User: Which surface does this minibinder cover on its target, a DUF4136 domain-containing protein from an unclassified Synechococcus?

Target sequence: MRFLFILFILLPAWTGPANANESNRPYSRWQDYNYTFKGKDVNRCVNKAFKYLVVSGFDMDADTSVNEKGTYGYAYGWTSDLDAQATIICDLNDSESVLKLVYSAKAFKEKDSVWKALKSGNW

Starting binder sequence: SLLAELIAGLAEKSKGAKSPREIVAIYKTYSKDVMAAAGLGEDEAEDLDELLQSALREVMRQFRRRQ

Computed backbone of the complex, before any changes:
């Protein structure tokens, strides 16, 4: 799966692939949400996403990125045990935010706090 | 600028923090205290809250650079 490999490349602590086996395969899951957010750029969305991630426990190596035009950006972070990673993407092209959560098998319950924050509609 | 003041204030309170999680805990108290002291209307409070979110991001970036 390209997303599993690409996600670990973007945070390059991984020195090489091993053959996945049944007990060591990371979970990868993502969900798209569509809603209108205020403003002419994604900075408000991205900063709010950053806060929601770190308050929800994704505070390790947490950061944001926004493109030069301010039309696309994201916030991301890891849990402190590095068992899970989450990313929230903000994109103005369709007045939508796309939430993408990538997590390991141990981090399944972490998804609910991120989804709950996103569903609040405070964007 | 107000953002620079918020960054400096949060950074000072976070100087003893040993982890990002401690910075987040300090932010929760700091943000509540700043919002209460400001006593702003709804729209101005939203703008201040956005600046506090930006300050949190910058302080956490500063912490990471120092590790």
């Amino acid at each position: 799966m390209r997303f599993l490999f690409i996600l670990f490349i973007l945070l390059p602590a991984w020195t090489g692939p091993a053959n996945a086996n049944e007990s060591n395969r990371p979970y990868s899951r993502w969900q798209d949400y569509n809603y209108t957010f205020k403003g002419k750029d994604v900075n408000r969305c991205v900063n709010k996403a950053f806060k929601y991630l770190v308050v929800s426990g994704f505070d390790m190596d947490a950061d944001t990125s926004v493109n030069e035009k301010g039309t696309y950006g994201y916030a991301y972070g890891w849990t402190s045990d590095l068992d899970a990673q989450a990313t929230i993407i903000c994109d103005l092209n369709d007045s939508e935010s796309v939430l993408k959560l990538v997590y390991s098998a141990k981090a399944f319950k972490e998804k609910d706090s991120v989804w709950k924050a996103l569903k609040s509609g405070n964007w | 600028s107000l953002l620079a003041e918020l960054i400096a204030g949060l950074a000072e309170k976070s100087k003893g923090a040993k982890s990002p999680r401690e910075i987040v805990a300090i932010y929760k108290t700091y943000s509540k205290d700043v919002m209460a002291a400001a006593g702003l209307g709804e729209d101005e409070a939203e703008d201040l809250d956005e600046l506090l979110q930006s300050a949190l991001r910058e302080v956490m970036r500063q912490f990471r650079r120092r590790q």

Advisor: The binder's second and third helices cover a target helix bearing basic R44, K48 and K51, polar N47, and hydrophobic F50, V54 and V55. They also reach an acidic loop and strand, including target D59, D61 and D63. Every structure and outcome here is predicted, and none is measured.

User: What is the expected outcome of replacing binder R with K at position 21, Q with L at 53 and R with Q at 61?

Advisor: Binding is predicted to be weaker than the starting design's. K21 gains a salt bridge to target D81, and L53 touches target N47 as well as K51. Q61, however, keeps only a hydrogen bond to target D63, losing arginine's salt bridge there and its bond to T64. That may outweigh the gains, though no replacement is isolated.

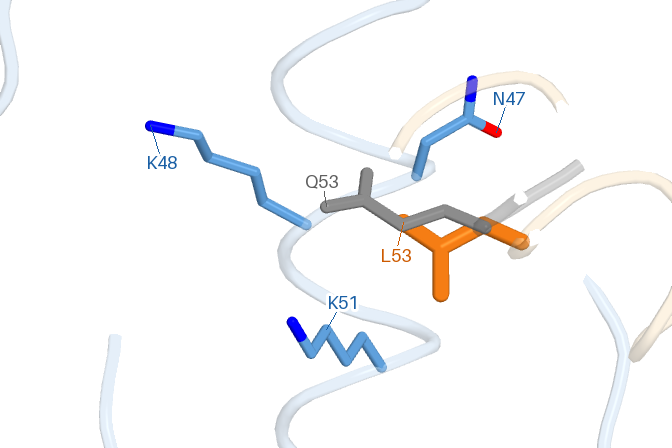
Q to L at position 53 beside target N47, K48 and K51, with the old side chain gray, the new one orange and target residues blue. Dashes in these pictures mark polar contacts in a single prediction; the text follows the consensus of the predictions, so the two can differ.

User: Do Y to R at position 27, E to M at 46 and R to T at 61 give better affinity?

Advisor: No, predicted affinity is far poorer, and the binder finds no reliable placement. The replacements remove the side chains that form salt bridges with target R44 and D63, and put a positive charge where tyrosine meets target K51. Any of these could matter.

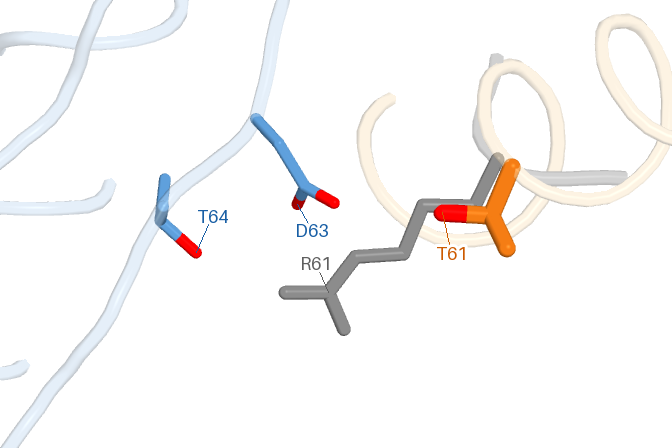
R to T at position 61, laid onto the earlier design's pose, near target D63 and T64.

User: Do D to N at position 47, Q to F at 53 and R to I at 61 tend to improve or spoil binding?

Advisor: They are predicted to spoil it badly, leaving the complex uncertain. Isoleucine cannot reproduce arginine's salt bridge to target D63. The candidate also gives up a negative charge near target R44 and brings a bulky ring toward K51, so the cause is unresolved.

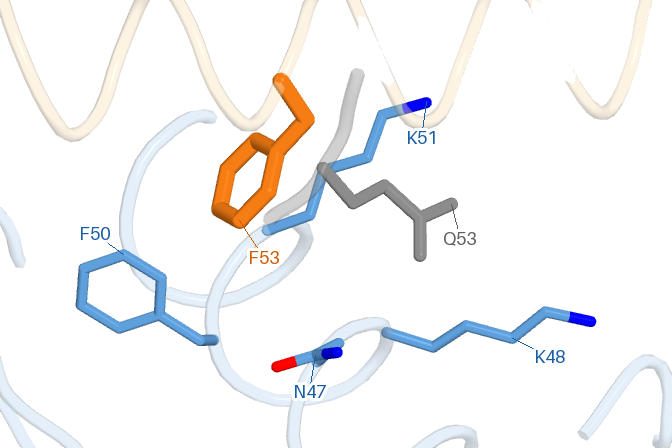
Q to F at position 53 near target N47, K48, F50 and K51.

User: Weaker or stronger: the binder with P to T at position 20 and S to Q at 54?

Advisor: Stronger in the prediction, so this becomes the best design so far. Proline only rests against target D59, whereas threonine also hydrogen-bonds to it, as does the backbone of binder R21. Q54 loses serine's bond to target N47, but binder E50 gains one. Better anchoring at D59 is plausible, although the replacements come together.

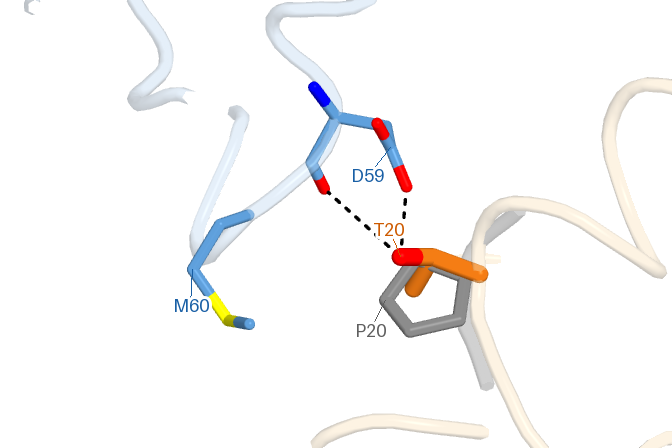
P to T at position 20 beside target D59 and M60.

User: Building on that pair, do V to L at position 24 and Q to I at 54 cost anything?

Advisor: Yes, much predicted binding is lost. L24 still meets target V54 and V55, and I54 settles against target N47. Yet binder R21, K28 and L56 lose their contacts with target D59, V55 and K51, respectively. The new side chains may nudge the helices out of their close fit.

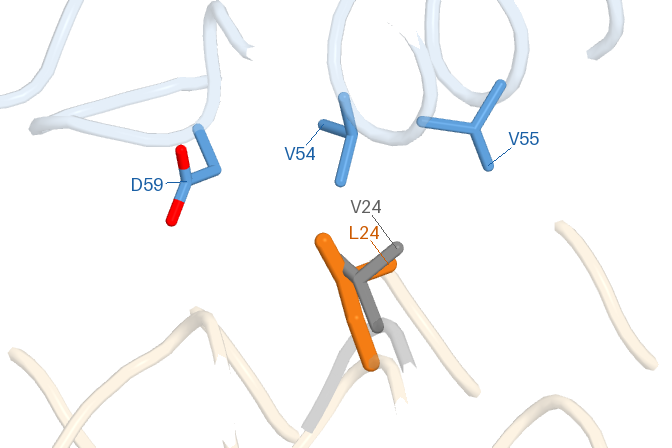
V to L at position 24 near target V54, V55 and D59.

User: Would E to K at position 46, R to T at 57 and R to E at 64 disrupt binding?

Advisor: Yes, severely by prediction, with no dependable bound arrangement. Binder E46 pairs with target K38, and binder R64 with target D63, so both reversals would bring like charges together. Threonine also shortens the side chain that reaches target N47, F50 and T64.

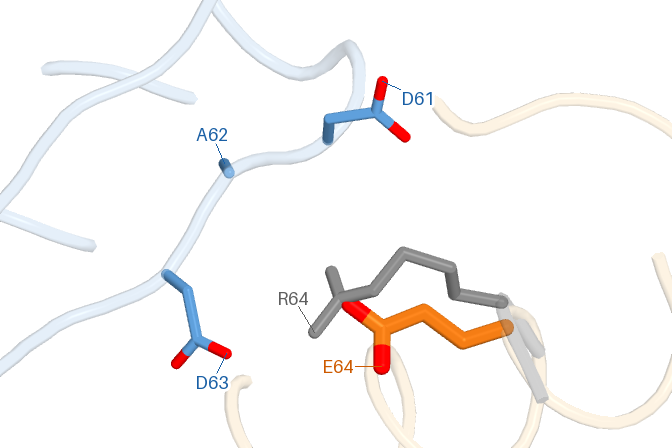
R to E at position 64, laid onto the earlier design's pose, near target D61, A62 and D63.

User: What should we expect from K to A at position 28 alone?

Advisor: Its predicted binding is weaker than that of the best design so far. Lysine lies against target V55, while alanine makes no lasting contact. Lysine's hydrocarbon stem likely covers this hydrophobic spot, which a methyl group cannot reach.

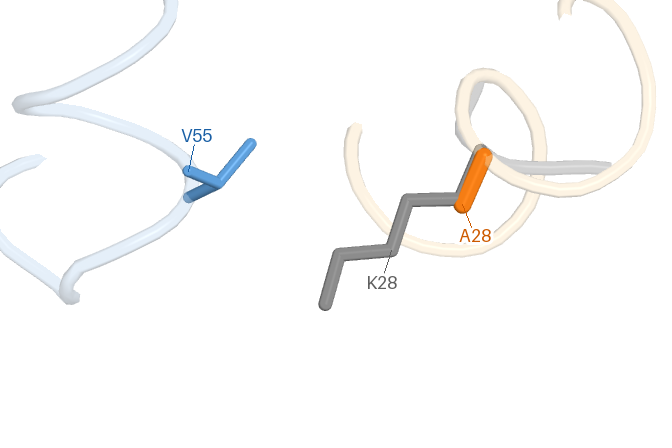
K to A at position 28 beside target V55.

User: Is affinity better with R to K at position 21, R to F at 57 and M to I at 60?

Advisor: No, it is expected to be far poorer, and no convincing complex emerges. Binder R57 and M60 both touch target F50, with methionine also reaching V54 and D59. A rigid ring and a branched side chain may fit badly there together. The part played by lysine, near target D59, is unknown.

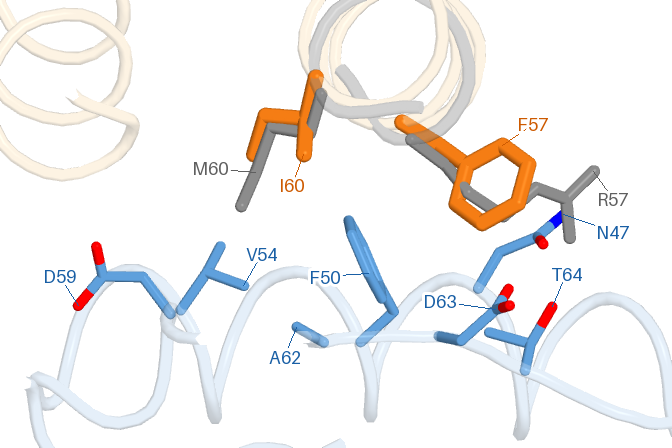
R to F at position 57 and M to I at 60, near target N47, F50, V54, D59 and T64.

User: Does W in place of L at position 56 improve or spoil binding?

Advisor: It greatly spoils predicted binding, and the binder's placement becomes uncertain. Leucine nestles against target F50 and K51. Tryptophan is also hydrophobic but much larger, which suggests that this site has little spare room.

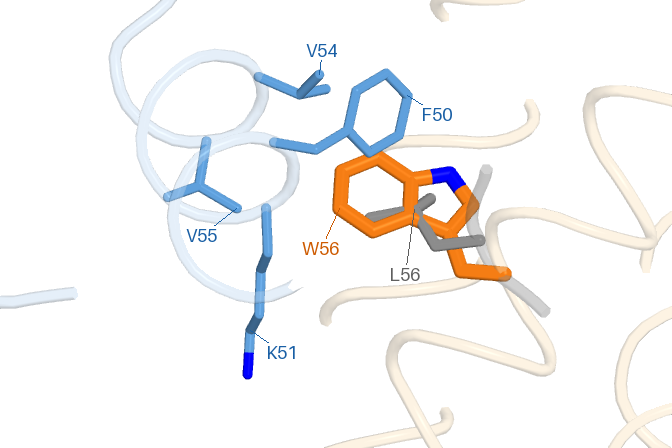
L to W at position 56 near target F50, K51, V54 and V55.

User: Is the binder weaker or stronger with R to A at position 57 and M to L at 60?

Advisor: Much weaker, as modelled. A57 still touches target F50 but loses N47 and T64, while L60 keeps target F50 and V54 but loses D59. Binder E46 and E50 gain salt bridges to the target, yet these apparently cannot offset the thinner coverage around F50.

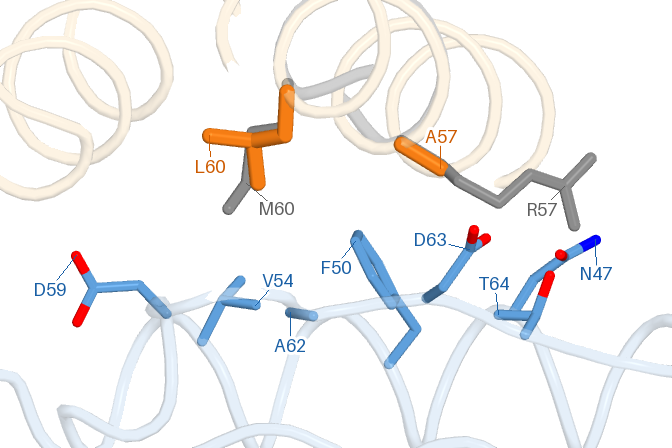
M to L at position 60 and R to A at 57, near target N47, F50, V54, D59 and T64.

User: Is there a cost to Y to E at position 27, L to E at 56 and R to Q at 61?

Advisor: Yes, a large predicted loss, without a trustworthy binding mode. Glutamates might seem to suit target K51, but binder Y27 and L56 lie against that lysine rather than pairing with its charge. E56 would also put a charge beside target F50, and Q61 gives up the salt bridge to target D63.

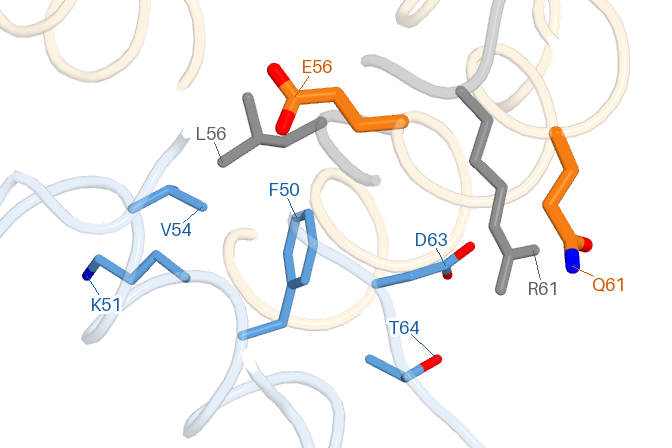
L to E at position 56 and R to Q at 61, laid onto the earlier design's pose, near target F50, K51, D63 and T64.

User: Would Y to F at position 27 and R to E at 64 disturb binding?

Advisor: Yes, predicted binding falls sharply, and the docking is unresolved. Phenylalanine keeps the ring that meets target K51, dropping only the hydroxyl. Charge reversal is the likelier cause, since binder R64 touches target D61, bonds to the A62 backbone and pairs with D63, but it is not isolated.

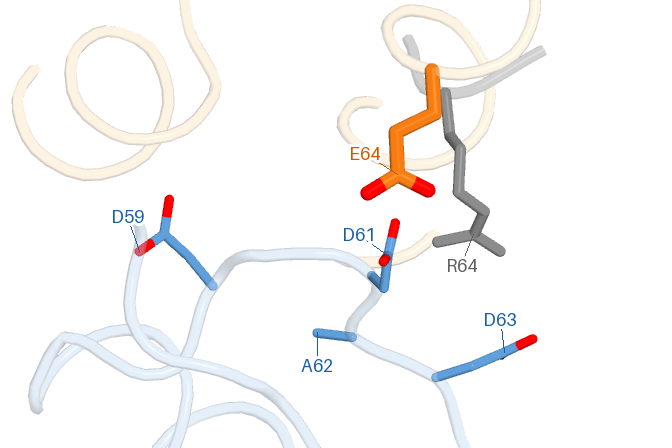
R to E at position 64 near target D59, D61, A62 and D63.

User: What is the likely outcome of R to E at position 21?

Advisor: Binding is expected to be much weaker. The binder's backbone hydrogen bond to target D59 survives, so the contacts don't explain the drop. One inference is that glutamate is repelled by target D59 and nearby D81, where arginine's charge is welcome.

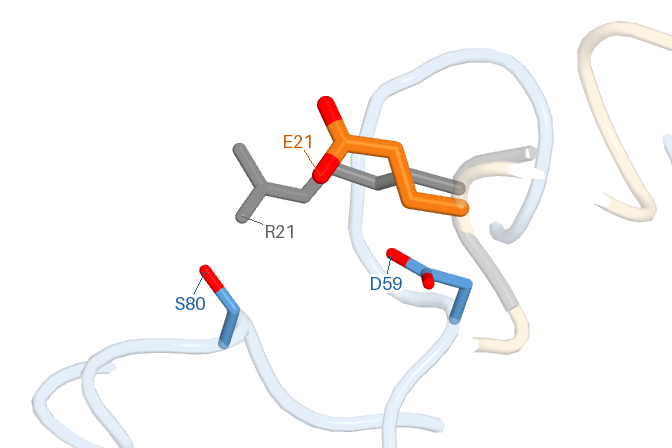
R to E at position 21 near target D59 and S80.

User: Does T to N at position 20 raise affinity over the best design so far?

Advisor: No, predicted affinity is about equal. Asparagine stays against target D59 and hydrogen-bonds to its backbone, although binder R21 loses its own bond to that residue. Either small polar side chain seems to serve, and threonine stays.

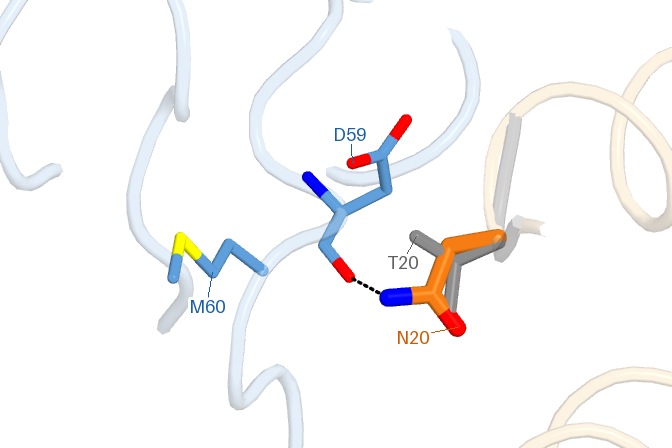
T to N at position 20 beside target D59 and M60.

User: Does R to I at position 57 tend to help or harm binding?

Advisor: It helps in the prediction, making this the best design so far. Arginine's hydrogen bonds to target N47 and T64 disappear, while isoleucine sits against target N47 and F50. A compact hydrophobic side chain may cover this spot without the cost of partly burying a charge. The earlier threonine, phenylalanine and alanine came with other replacements, so their individual effects are unknown.

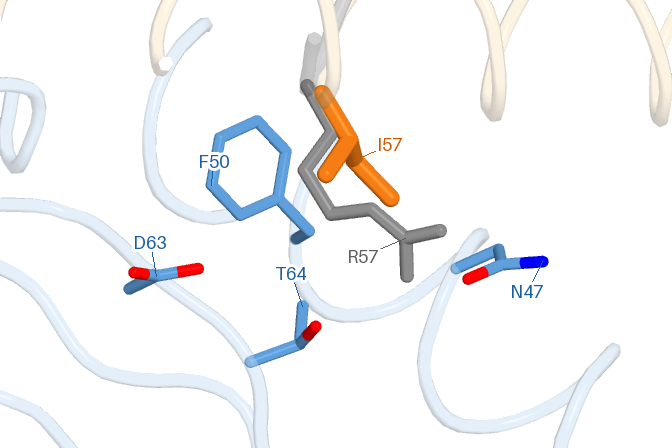
R to I at position 57 near target N47, F50, D63 and T64.

User: With I57 carried forward, is binding weaker or stronger after T to V at position 20, Q to M at 53 and L to F at 56?

Advisor: Far weaker by prediction, with no settled placement. Valine lacks threonine's hydroxyl for bonding to target D59, and methionine cannot repeat glutamine's side-chain hydrogen bonding near target K48. Phenylalanine may crowd target F50 and K51, as tryptophan seems to.

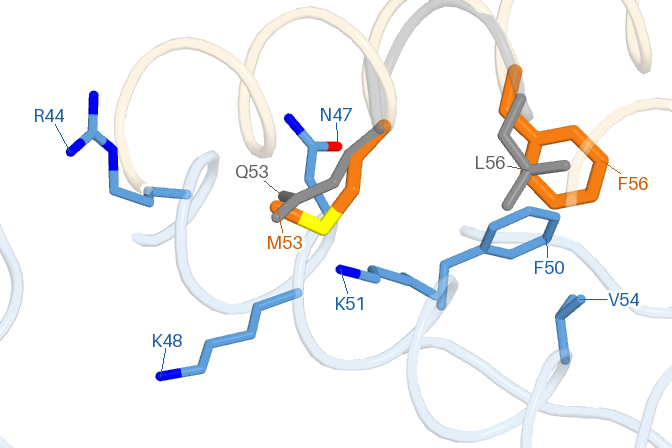
Q to M at position 53 and L to F at 56, near target N47, K48, F50 and K51.

User: Do D to E at position 49, E to D at 50 and Q to H at 53 cost any binding?

Advisor: No, predicted binding improves, and all three enter the best design so far. D50 keeps the hydrogen bond to target N47 and adds a salt bridge to target R44. H53 lies against target N47, K48 and K51, without glutamine's bond to the K48 backbone. Position 49 has no lasting target contact before or after. The salt bridge may explain the gain, but the credit cannot be divided.

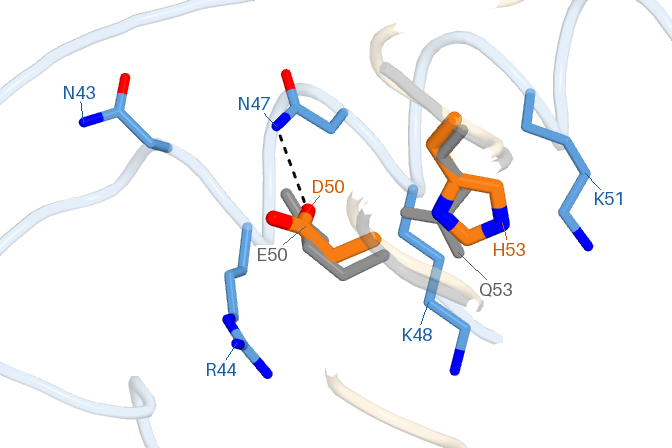
Q to H at position 53 and E to D at 50, near target R44, N47, K48 and K51.

User: Would K to L at position 28, Y to F at 30 and D to N at 50 disrupt that design's binding?

Advisor: Yes, a severe loss is predicted, and the bound arrangement is unclear. Asparagine removes the charge that pairs with target R44, and leucine changes the side chain covering target V55. Binder Y30 has no persistent target contact, so any effect there would probably be indirect.

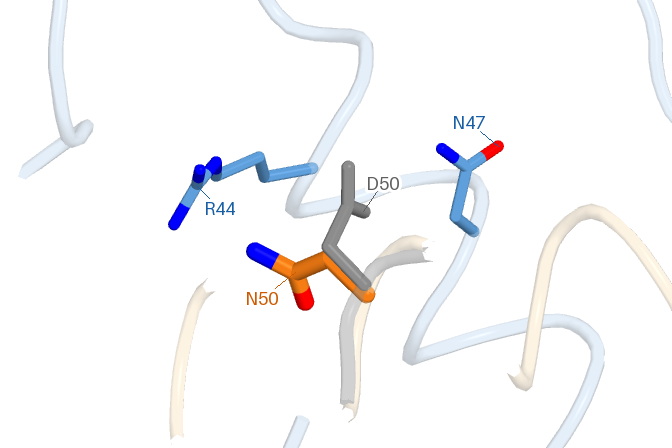
D to N at position 50, laid onto the earlier design's pose, beside target R44 and N47.

User: Which design is best overall?

Advisor: The one carrying T20, E49, D50, H53, Q54 and I57. Its predicted binding is far better than the starting design's, and its interface is confidently modelled.

Final binder sequence: SLLAELIAGLAEKSKGAKSTREIVAIYKTYSKDVMAAAGLGEDEAEDLEDLLHQALIEVMRQFRRRQ

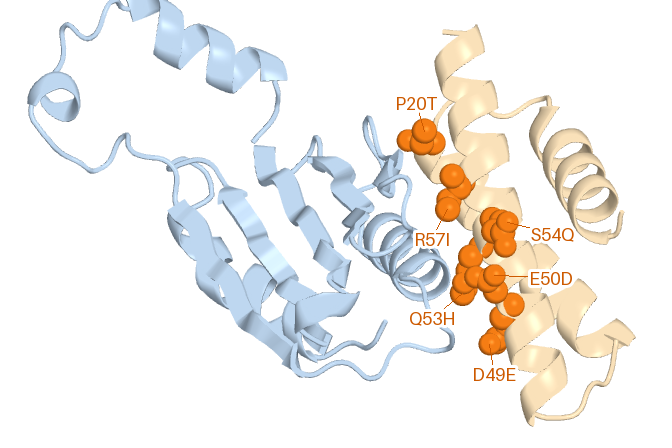
The whole final complex, with the target pale blue, the binder pale orange and side chains that differ from the start as orange spheres.

User: What does this target want from a binder?

Advisor: The predictions favor a closely fitted hydrophobic center. Binder L56, I57 and M60 surround target F50, while binder V24 and the stem of K28 cover target V55. The rings of binder Y27 and H53 lie against target K51.

Around that center, they favor complementary charges: acidic binder E46, D47 and D50 facing target K38 and R44, and basic binder R21, R61 and R64 facing target D81 and D63. Binder position 20 suits a small hydrogen-bonding side chain, threonine or asparagine, beside target D59.

Single replacements argue against glutamate at binder position 21, alanine at 28 and tryptophan at 56. Candidates that lose arginine at 61 or 64, or methionine at 60, also fare poorly in the predictions, though always alongside other replacements.